# Mutating a nanobody against an Ohtaekwangia response regulator

The target was a response regulator receiver domain-containing protein from Ohtaekwangia, possibly one domain of the full protein.

Target sequence: MENTICFFLVDDDADDQEIFSLALQGVKASTRLEFANDGVEAITRIQNDTSFLPHCIFIDLNMPRMNGQQCLQELRKIDRISQVPIVMYSTTVHPQYLKDALHHGATDFIEKPITIEALTESLSKVFHMLKDSFAVITRSVSKS

Starting nanobody: EVQLVESGGGLVQAGGSLRLSCVASGIDIRNYWIAWYRQPPGNERDWVATIGIIGTFYADSVKGRFTVSRDNAKNTLYLQMNSLEPEDTATYYCWDYEDDIWGQGTLVTVSS

Folding the sequences together gives this model.
Amino acid sequence: MENTICFFLVDDDADDQEIFSLALQGVKASTRLEFANDGVEAITRIQNDTSFLPHCIFIDLNMPRMNGQQCLQELRKIDRISQVPIVMYSTTVHPQYLKDALHHGATDFIEKPITIEALTESLSKVFHMLKDSFAVITRSVSKS
Amino acid sequence: EVQLVESGGGLVQAGGSLRLSCVASGIDIRNYWIAWYRQPPGNERDWVATIGIIGTFYADSVKGRFTVSRDNAKNTLYLQMNSLEPEDTATYYCWDYEDDIWGQGTLVTVSS
């Protein structure tokens, strides 16, 4: 039986993708990582590949063509991933960004850490949350 | 019914410390985004800090001095305030992002 937790990172920066990959390996658990380089690619993959169902989606807030808030809004329109946690992922934190993310159905928001170790710690918390089905059961999403 | 009740405010001298509490009912605080805001006398409410499910976030003016935390067993959010300055004088509120519910507030006065 597969107990591998699949993370899907939407981020246009190859360095951020590499850092995320290294941090996730540091969790030292059964994980899988998939990438999309922008919001349009991410949405297209979810819409077109109905066999692709990640356990958690991370969205970089600042991307060309379609920013992370737009990507979040579009992904939340797709019924088959309606229960998939979406975590916003940004170098900048502003109270309006937090309000907007929650309003549009984000599960959480994580400020991009400056070290791989700090990111591994954050990803470990997400992994355990997903393993226990905690966030899926307990998150109140007011508008769907 | 969701309720948030702040406590722990008081008078403190500059450089001092104070811990505020926000006791929640009607929600499981582990699963909600809760913020601290403050309203200085005669001014609008300003964002102070937010605790989400995993992340914690701080306004630049309080980074390094204030820490949010929670006690899941008591369904309580805390704001630990260190190195207090007179500019920190305000009524402090906790706020539930999802339900748009405010507490009644607790007054913090920092004397010079």

Residues are numbered sequentially along each chain, not by an antibody scheme. All structures and outcomes here come from computation, and no affinity was measured.

The site centred on a target strand, Asp108 to Glu111. On one side lay a helix bearing Pro95, Leu98, Lys99 and Leu102, and on the other a helix bearing Lys125, Val126 and Met129. The nanobody's CDR2 ran along the strand, CDR3 faced the first helix, and Trp33 of CDR1 reached both. Each candidate was built on the current lead, initially the starting nanobody, and compared with it.

## Candidate 1: Tyr97 to Met

Mutating Tyr97 to Met in CDR3 left the ranking about the same, and the lead stayed. Tyrosine had rested against the target's Leu98, Lys99 and Leu102. Methionine lost Leu102 but kept the others, so a flexible, nonpolar chain seemed an adequate substitute for the ring.

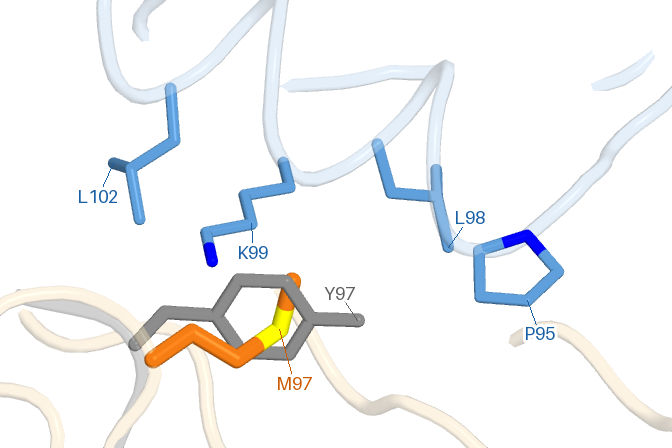
Tyr97 to Met near target Leu98, Lys99 and Leu102, with the old side chain gray, the new one orange and target residues blue. These views use one predicted model apiece and draw its polar contacts as dashes; the description keeps to bonds found in a majority of the models.

## Candidate 2: Ile54 to Val

Ile54 to Val, in CDR2, made no real difference to predicted binding and was not kept. The shorter side chain stopped packing against the target's Asp108 and Met129 but still reached Lys125 and Val126. The backbone hydrogen bond to Asp108 survived, and the extra carbon appeared dispensable.

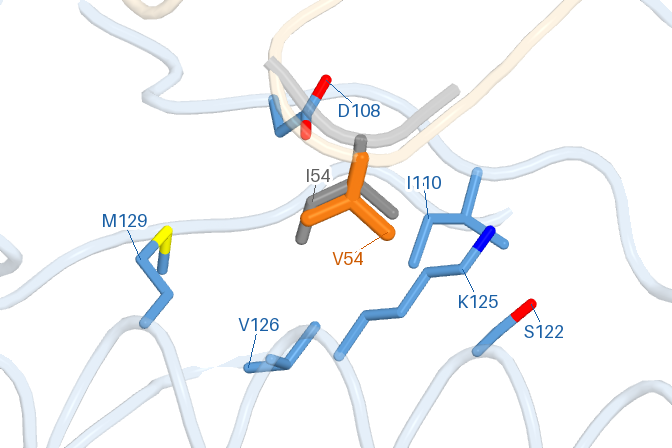
Ile54 to Val near target Asp108, Lys125, Val126 and Met129.

## Candidate 3: Phe57 to Leu

With Phe57 to Leu in CDR2, the nanobody was predicted to bind far more tightly, and this became the current lead. Leucine kept phenylalanine's contacts with target Val93, Leu98, Phe109 and Glu111, giving up Ile110. Elsewhere, the binder's Trp33 gained Ala106 and its Thr50 gained Phe109, while its Glu98 lost Leu102. A smaller hydrophobic group may have let neighbouring residues settle against the target.

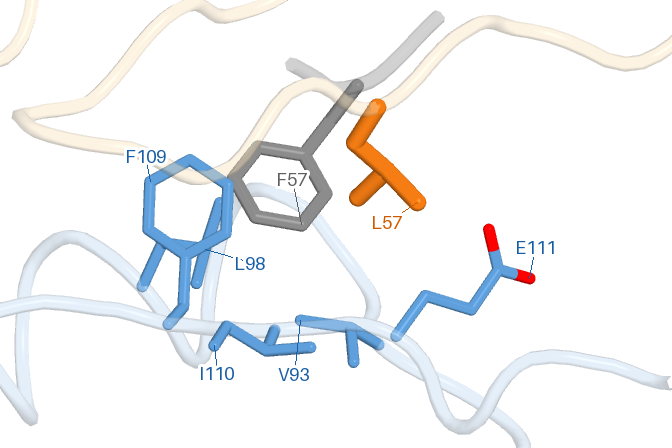
Phe57 to Leu near target Val93, Leu98, Phe109, Ile110 and Glu111.

## Candidate 4: Ile54 to Thr

Ile54 to Thr ranked level with the current lead and was set aside. Threonine retained the backbone bond and added another hydrogen bond to the target's Asp108. It still touched Lys125 and Val126 but lost Met129, so the polar gain may have offset the reduced packing.

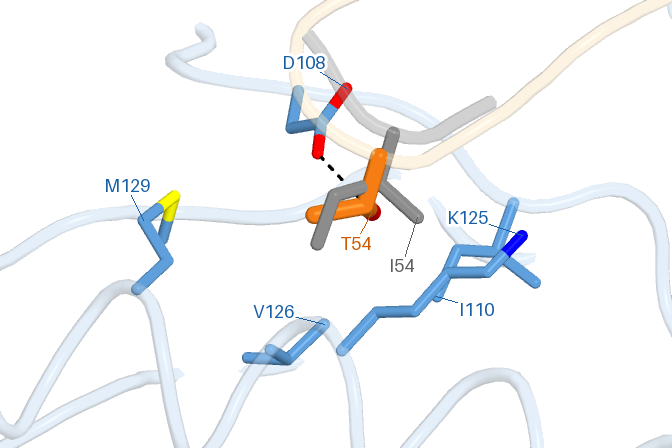
Ile54 to Thr near target Asp108, Lys125, Val126 and Met129.

## Candidate 5: Ile53 to Arg

Ile53 to Arg, also in CDR2, was expected to hurt and was dropped. Isoleucine had packed against the target's Asp108 and Met129, whereas arginine kept only the backbone bond to Asp108. The neighbouring Ile54 picked up packing with that aspartate, but arginine formed no salt bridge to repay the likely cost of bringing a charge to the interface.

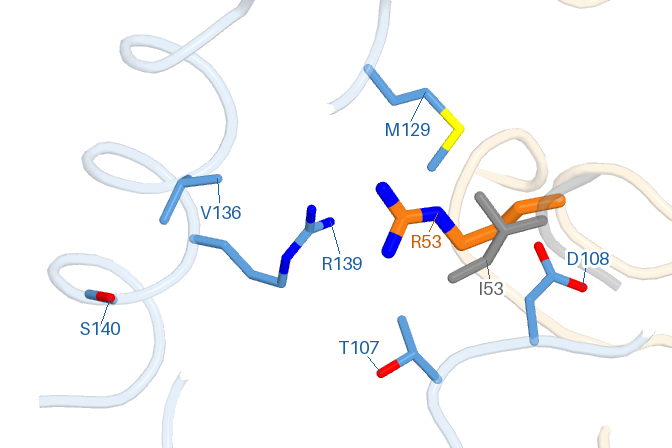
Ile53 to Arg near target Thr107, Asp108 and Met129.

## Candidate 6: Gly52 to Ala

Gly52 to Ala in CDR2 ranked better and joined Leu57 in the current lead. Both glycine and alanine only grazed the target's Asp108 and Phe109, so direct contact did not explain the gain. The framework's Trp47 now reached target Leu98, while Thr50 lost Phe109. Alanine restricts the backbone more than glycine and may have steadied the loop.

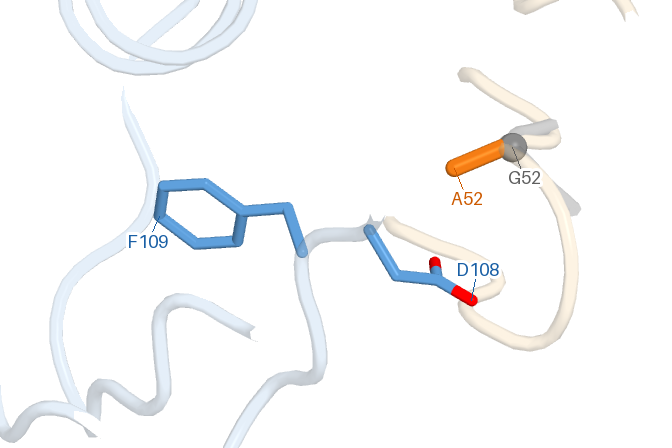
Gly52 to Ala near target Asp108 and Phe109.

## Candidate 7: Tyr97 to Trp

Tyr97 to Trp was expected to give a much weaker binder and was discarded. Tryptophan kept the target's Leu98, Lys99 and Leu102 and even added Pro95. The larger ring may have fitted awkwardly against the helix, though the contacts did not show why.

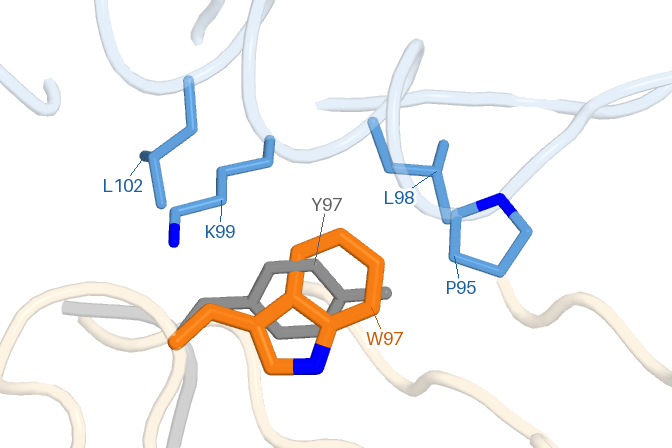
Tyr97 to Trp near target Pro95, Leu98, Lys99 and Leu102.

## Candidate 8: Ile54 to Leu and Glu98 to Asp

Combining Ile54 to Leu with Glu98 to Asp in CDR3 ranked worse, and neither was kept. Leucine preserved the backbone bond to target Asp108 and the packing on Lys125 and Val126, but exchanged Ile110 for Met129. Glutamate had only brushed the target's Leu102, and aspartate was similarly marginal near Leu102 and Arg139. Neither mutation was tested alone, so the loss could not be assigned.

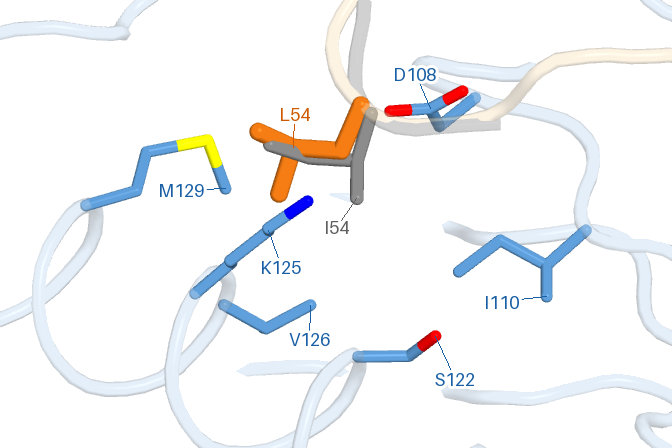
Ile54 to Leu near target Asp108, Ile110, Lys125, Val126 and Met129.

## Candidate 9: Gly55 to Asp

Predicted binding hardly moved with Gly55 to Asp in CDR2, and the lead was unchanged. Glycine's backbone hydrogen bond to the target's Asp108 disappeared. Aspartate instead touched Ile110 and bonded to the backbone of Glu111, while the binder's Ile53 gained Met129. This looked like an even trade along the strand.

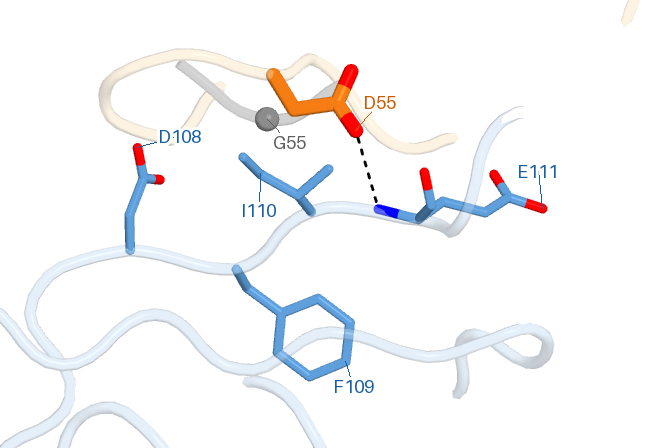
Gly55 to Asp near target Asp108, Phe109, Ile110 and Glu111.

## Candidate 10: Tyr97 to Phe

The Tyr97 to Phe candidate was predicted to bind far more weakly and was not retained. Both rings lay against the target's Leu98, Lys99 and Leu102, leaving the drop unexplained. Phenylalanine lacks only the hydroxyl, but so did methionine, which was tolerated in an earlier lead, so the hydroxyl could not be called essential.

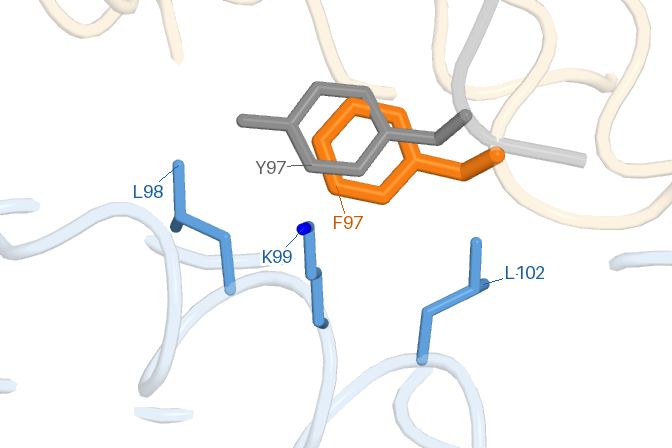
Tyr97 to Phe near target Leu98, Lys99 and Leu102.

## Candidate 11: Ile53 to His

Ile53 to His was expected neither to help nor to hurt, and isoleucine stayed. Histidine kept the backbone bond and packing with the target's Asp108 and also reached Met129, while the binder's Ile54 lost Val126. Unlike arginine, this compact, mostly uncharged ring preserved side-chain packing, which may be why it was tolerated.

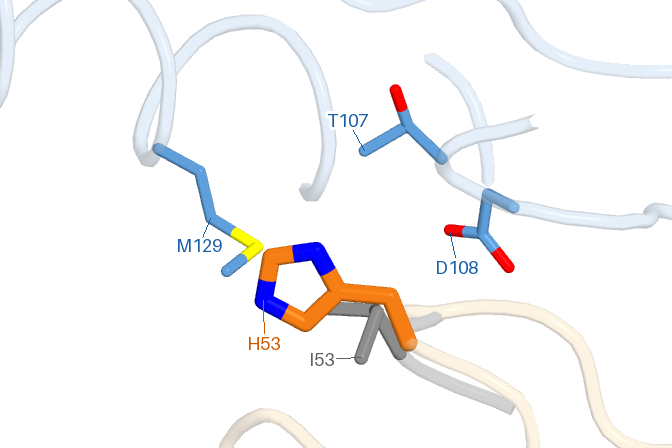
Ile53 to His near target Thr107, Asp108 and Met129.

## Candidate 12: Trp33 to Phe

Trp33 to Phe in CDR1 ranked far worse and was dropped. Tryptophan had spanned the target's Leu98, Leu102 and Ala106 through Phe109, and hydrogen-bonded to the Thr107 backbone. Phenylalanine, smaller and without a hydrogen-bond donor, touched only Leu102 and Asp108. The binder's Trp47 also lost Leu98 and Gly55 lost its bond to Asp108, suggesting that tryptophan supported the wider interface.

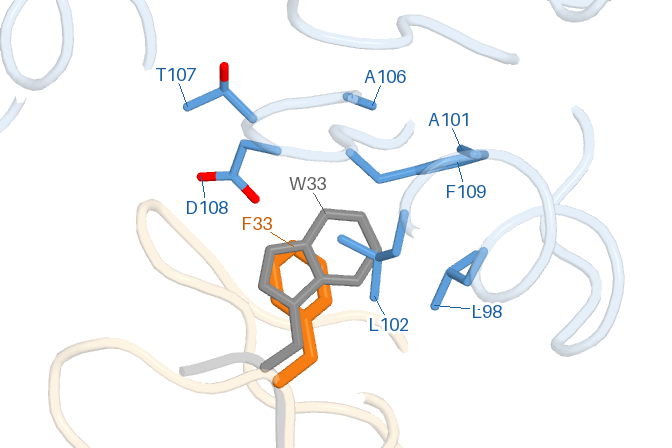
Trp33 to Phe near target Leu98, Leu102, Ala106, Thr107, Asp108 and Phe109.

## Candidate 13: Leu57 to Phe

Reverting Leu57 to Phe was expected to hurt, so leucine remained. The ring regained the target's Ile110 and the binder's Ile53 gained Met129, but Trp47 lost target Leu98. This agreed with the idea that bulk at position 57 displaced a useful neighbour.

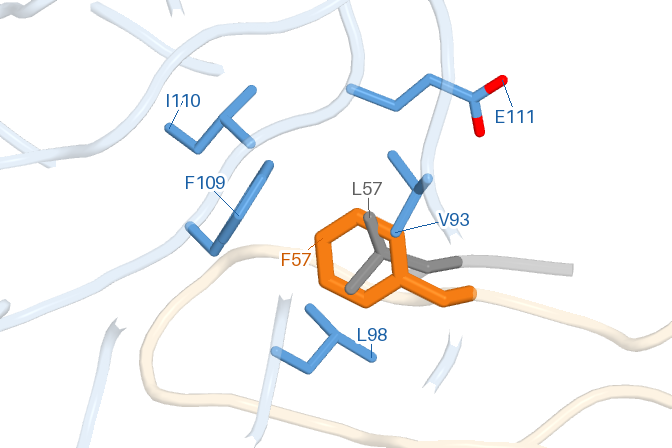
Leu57 to Phe near target Val93, Leu98, Phe109, Ile110 and Glu111.

## Candidate 14: Trp33 to Gln

Trp33 to Gln yielded what was expected to be a much weaker binder, and it was not kept. Glutamine preserved the hydrogen bond to the target's Thr107 backbone and added one to Asp108, but packed only against Leu102. The binder's Ile53 and Ile54 found new contacts, while Trp47, Gly55 and Leu57 lost some. Hydrogen bonding apparently could not replace tryptophan's broad surface.

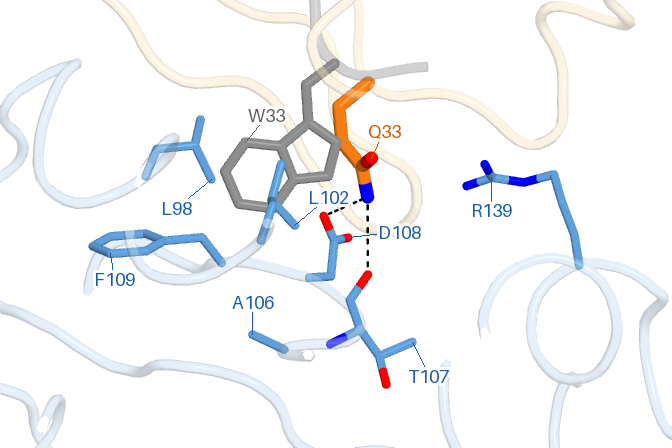
Trp33 to Gln near target Leu98, Leu102, Thr107, Asp108 and Phe109.

## Candidate 15: Tyr32 to His and Ile54 to Thr

Together, Tyr32 to His in CDR1 and Ile54 to Thr were predicted to bind more tightly, and both entered the current lead. Neither residue at position 32 made a lasting target contact. Threonine added a hydrogen bond to the target's Asp108, kept Lys125 and Val126, and swapped Ile110 for Met129, which the binder's Ile53 also gained. Threonine alone had been neutral in an earlier lead and histidine was never tried alone, so neither could take the credit.

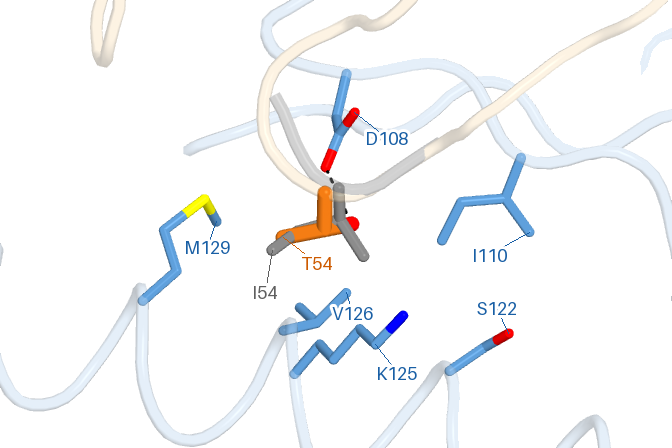
Ile54 to Thr near target Asp108, Ile110, Lys125, Val126 and Met129.

## Candidate 16: Leu57 to Phe

On this lead, Leu57 to Phe ranked far worse, and leucine was retained. Phenylalanine again added the target's Ile110, but the binder's Trp47 lost both Val93 and Leu98. Thr54 gained packing on Asp108 and lost Val126. Crowding by the ring was again a plausible cause.

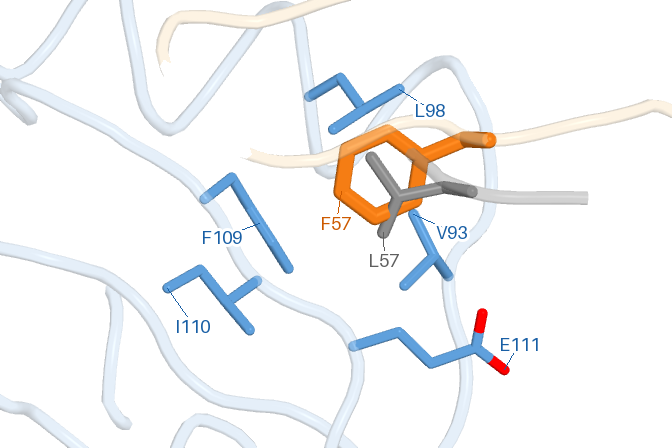
Leu57 to Phe near target Val93, Leu98, Phe109, Ile110 and Glu111.

## What this target wants from a binder

The best design was candidate 15, carrying Tyr32 to His, Gly52 to Ala, Ile54 to Thr and Phe57 to Leu. It ranked far better than the start, with a confidently predicted interface.

Final nanobody: EVQLVESGGGLVQAGGSLRLSCVASGIDIRNHWIAWYRQPPGNERDWVATIAITGTLYADSVKGRFTVSRDNAKNTLYLQMNSLEPEDTATYYCWDYEDDIWGQGTLVTVSS

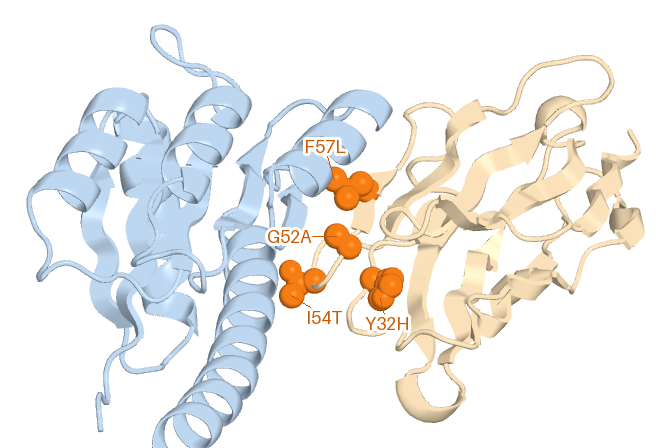
The final complex, with the target pale blue, the binder pale orange and side chains that differ from the start as orange spheres.

The predictions favored tryptophan at binder position 33, spanning the target's Leu98 and Leu102 and the adjoining loop and strand. They favored leucine at 57, against target Val93, Leu98 and Phe109, apparently leaving room for the binder's Trp47. Tyrosine suited position 97 beside target Leu98, Lys99 and Leu102, with methionine tolerated in the starting design.

In CDR2, the favored design bonded to target Asp108 through the backbone of residues 53 to 55. Alanine was preferred at 52, isoleucine or histidine suited 53, and the beta-branched isoleucine, valine and threonine all suited 54.

The predictions argued against phenylalanine or glutamine at 33, arginine at 53, phenylalanine at 57, and phenylalanine or tryptophan at 97. They did not reward extra contacts as such: larger rings at 57 and 97 touched more of the target yet ranked worse.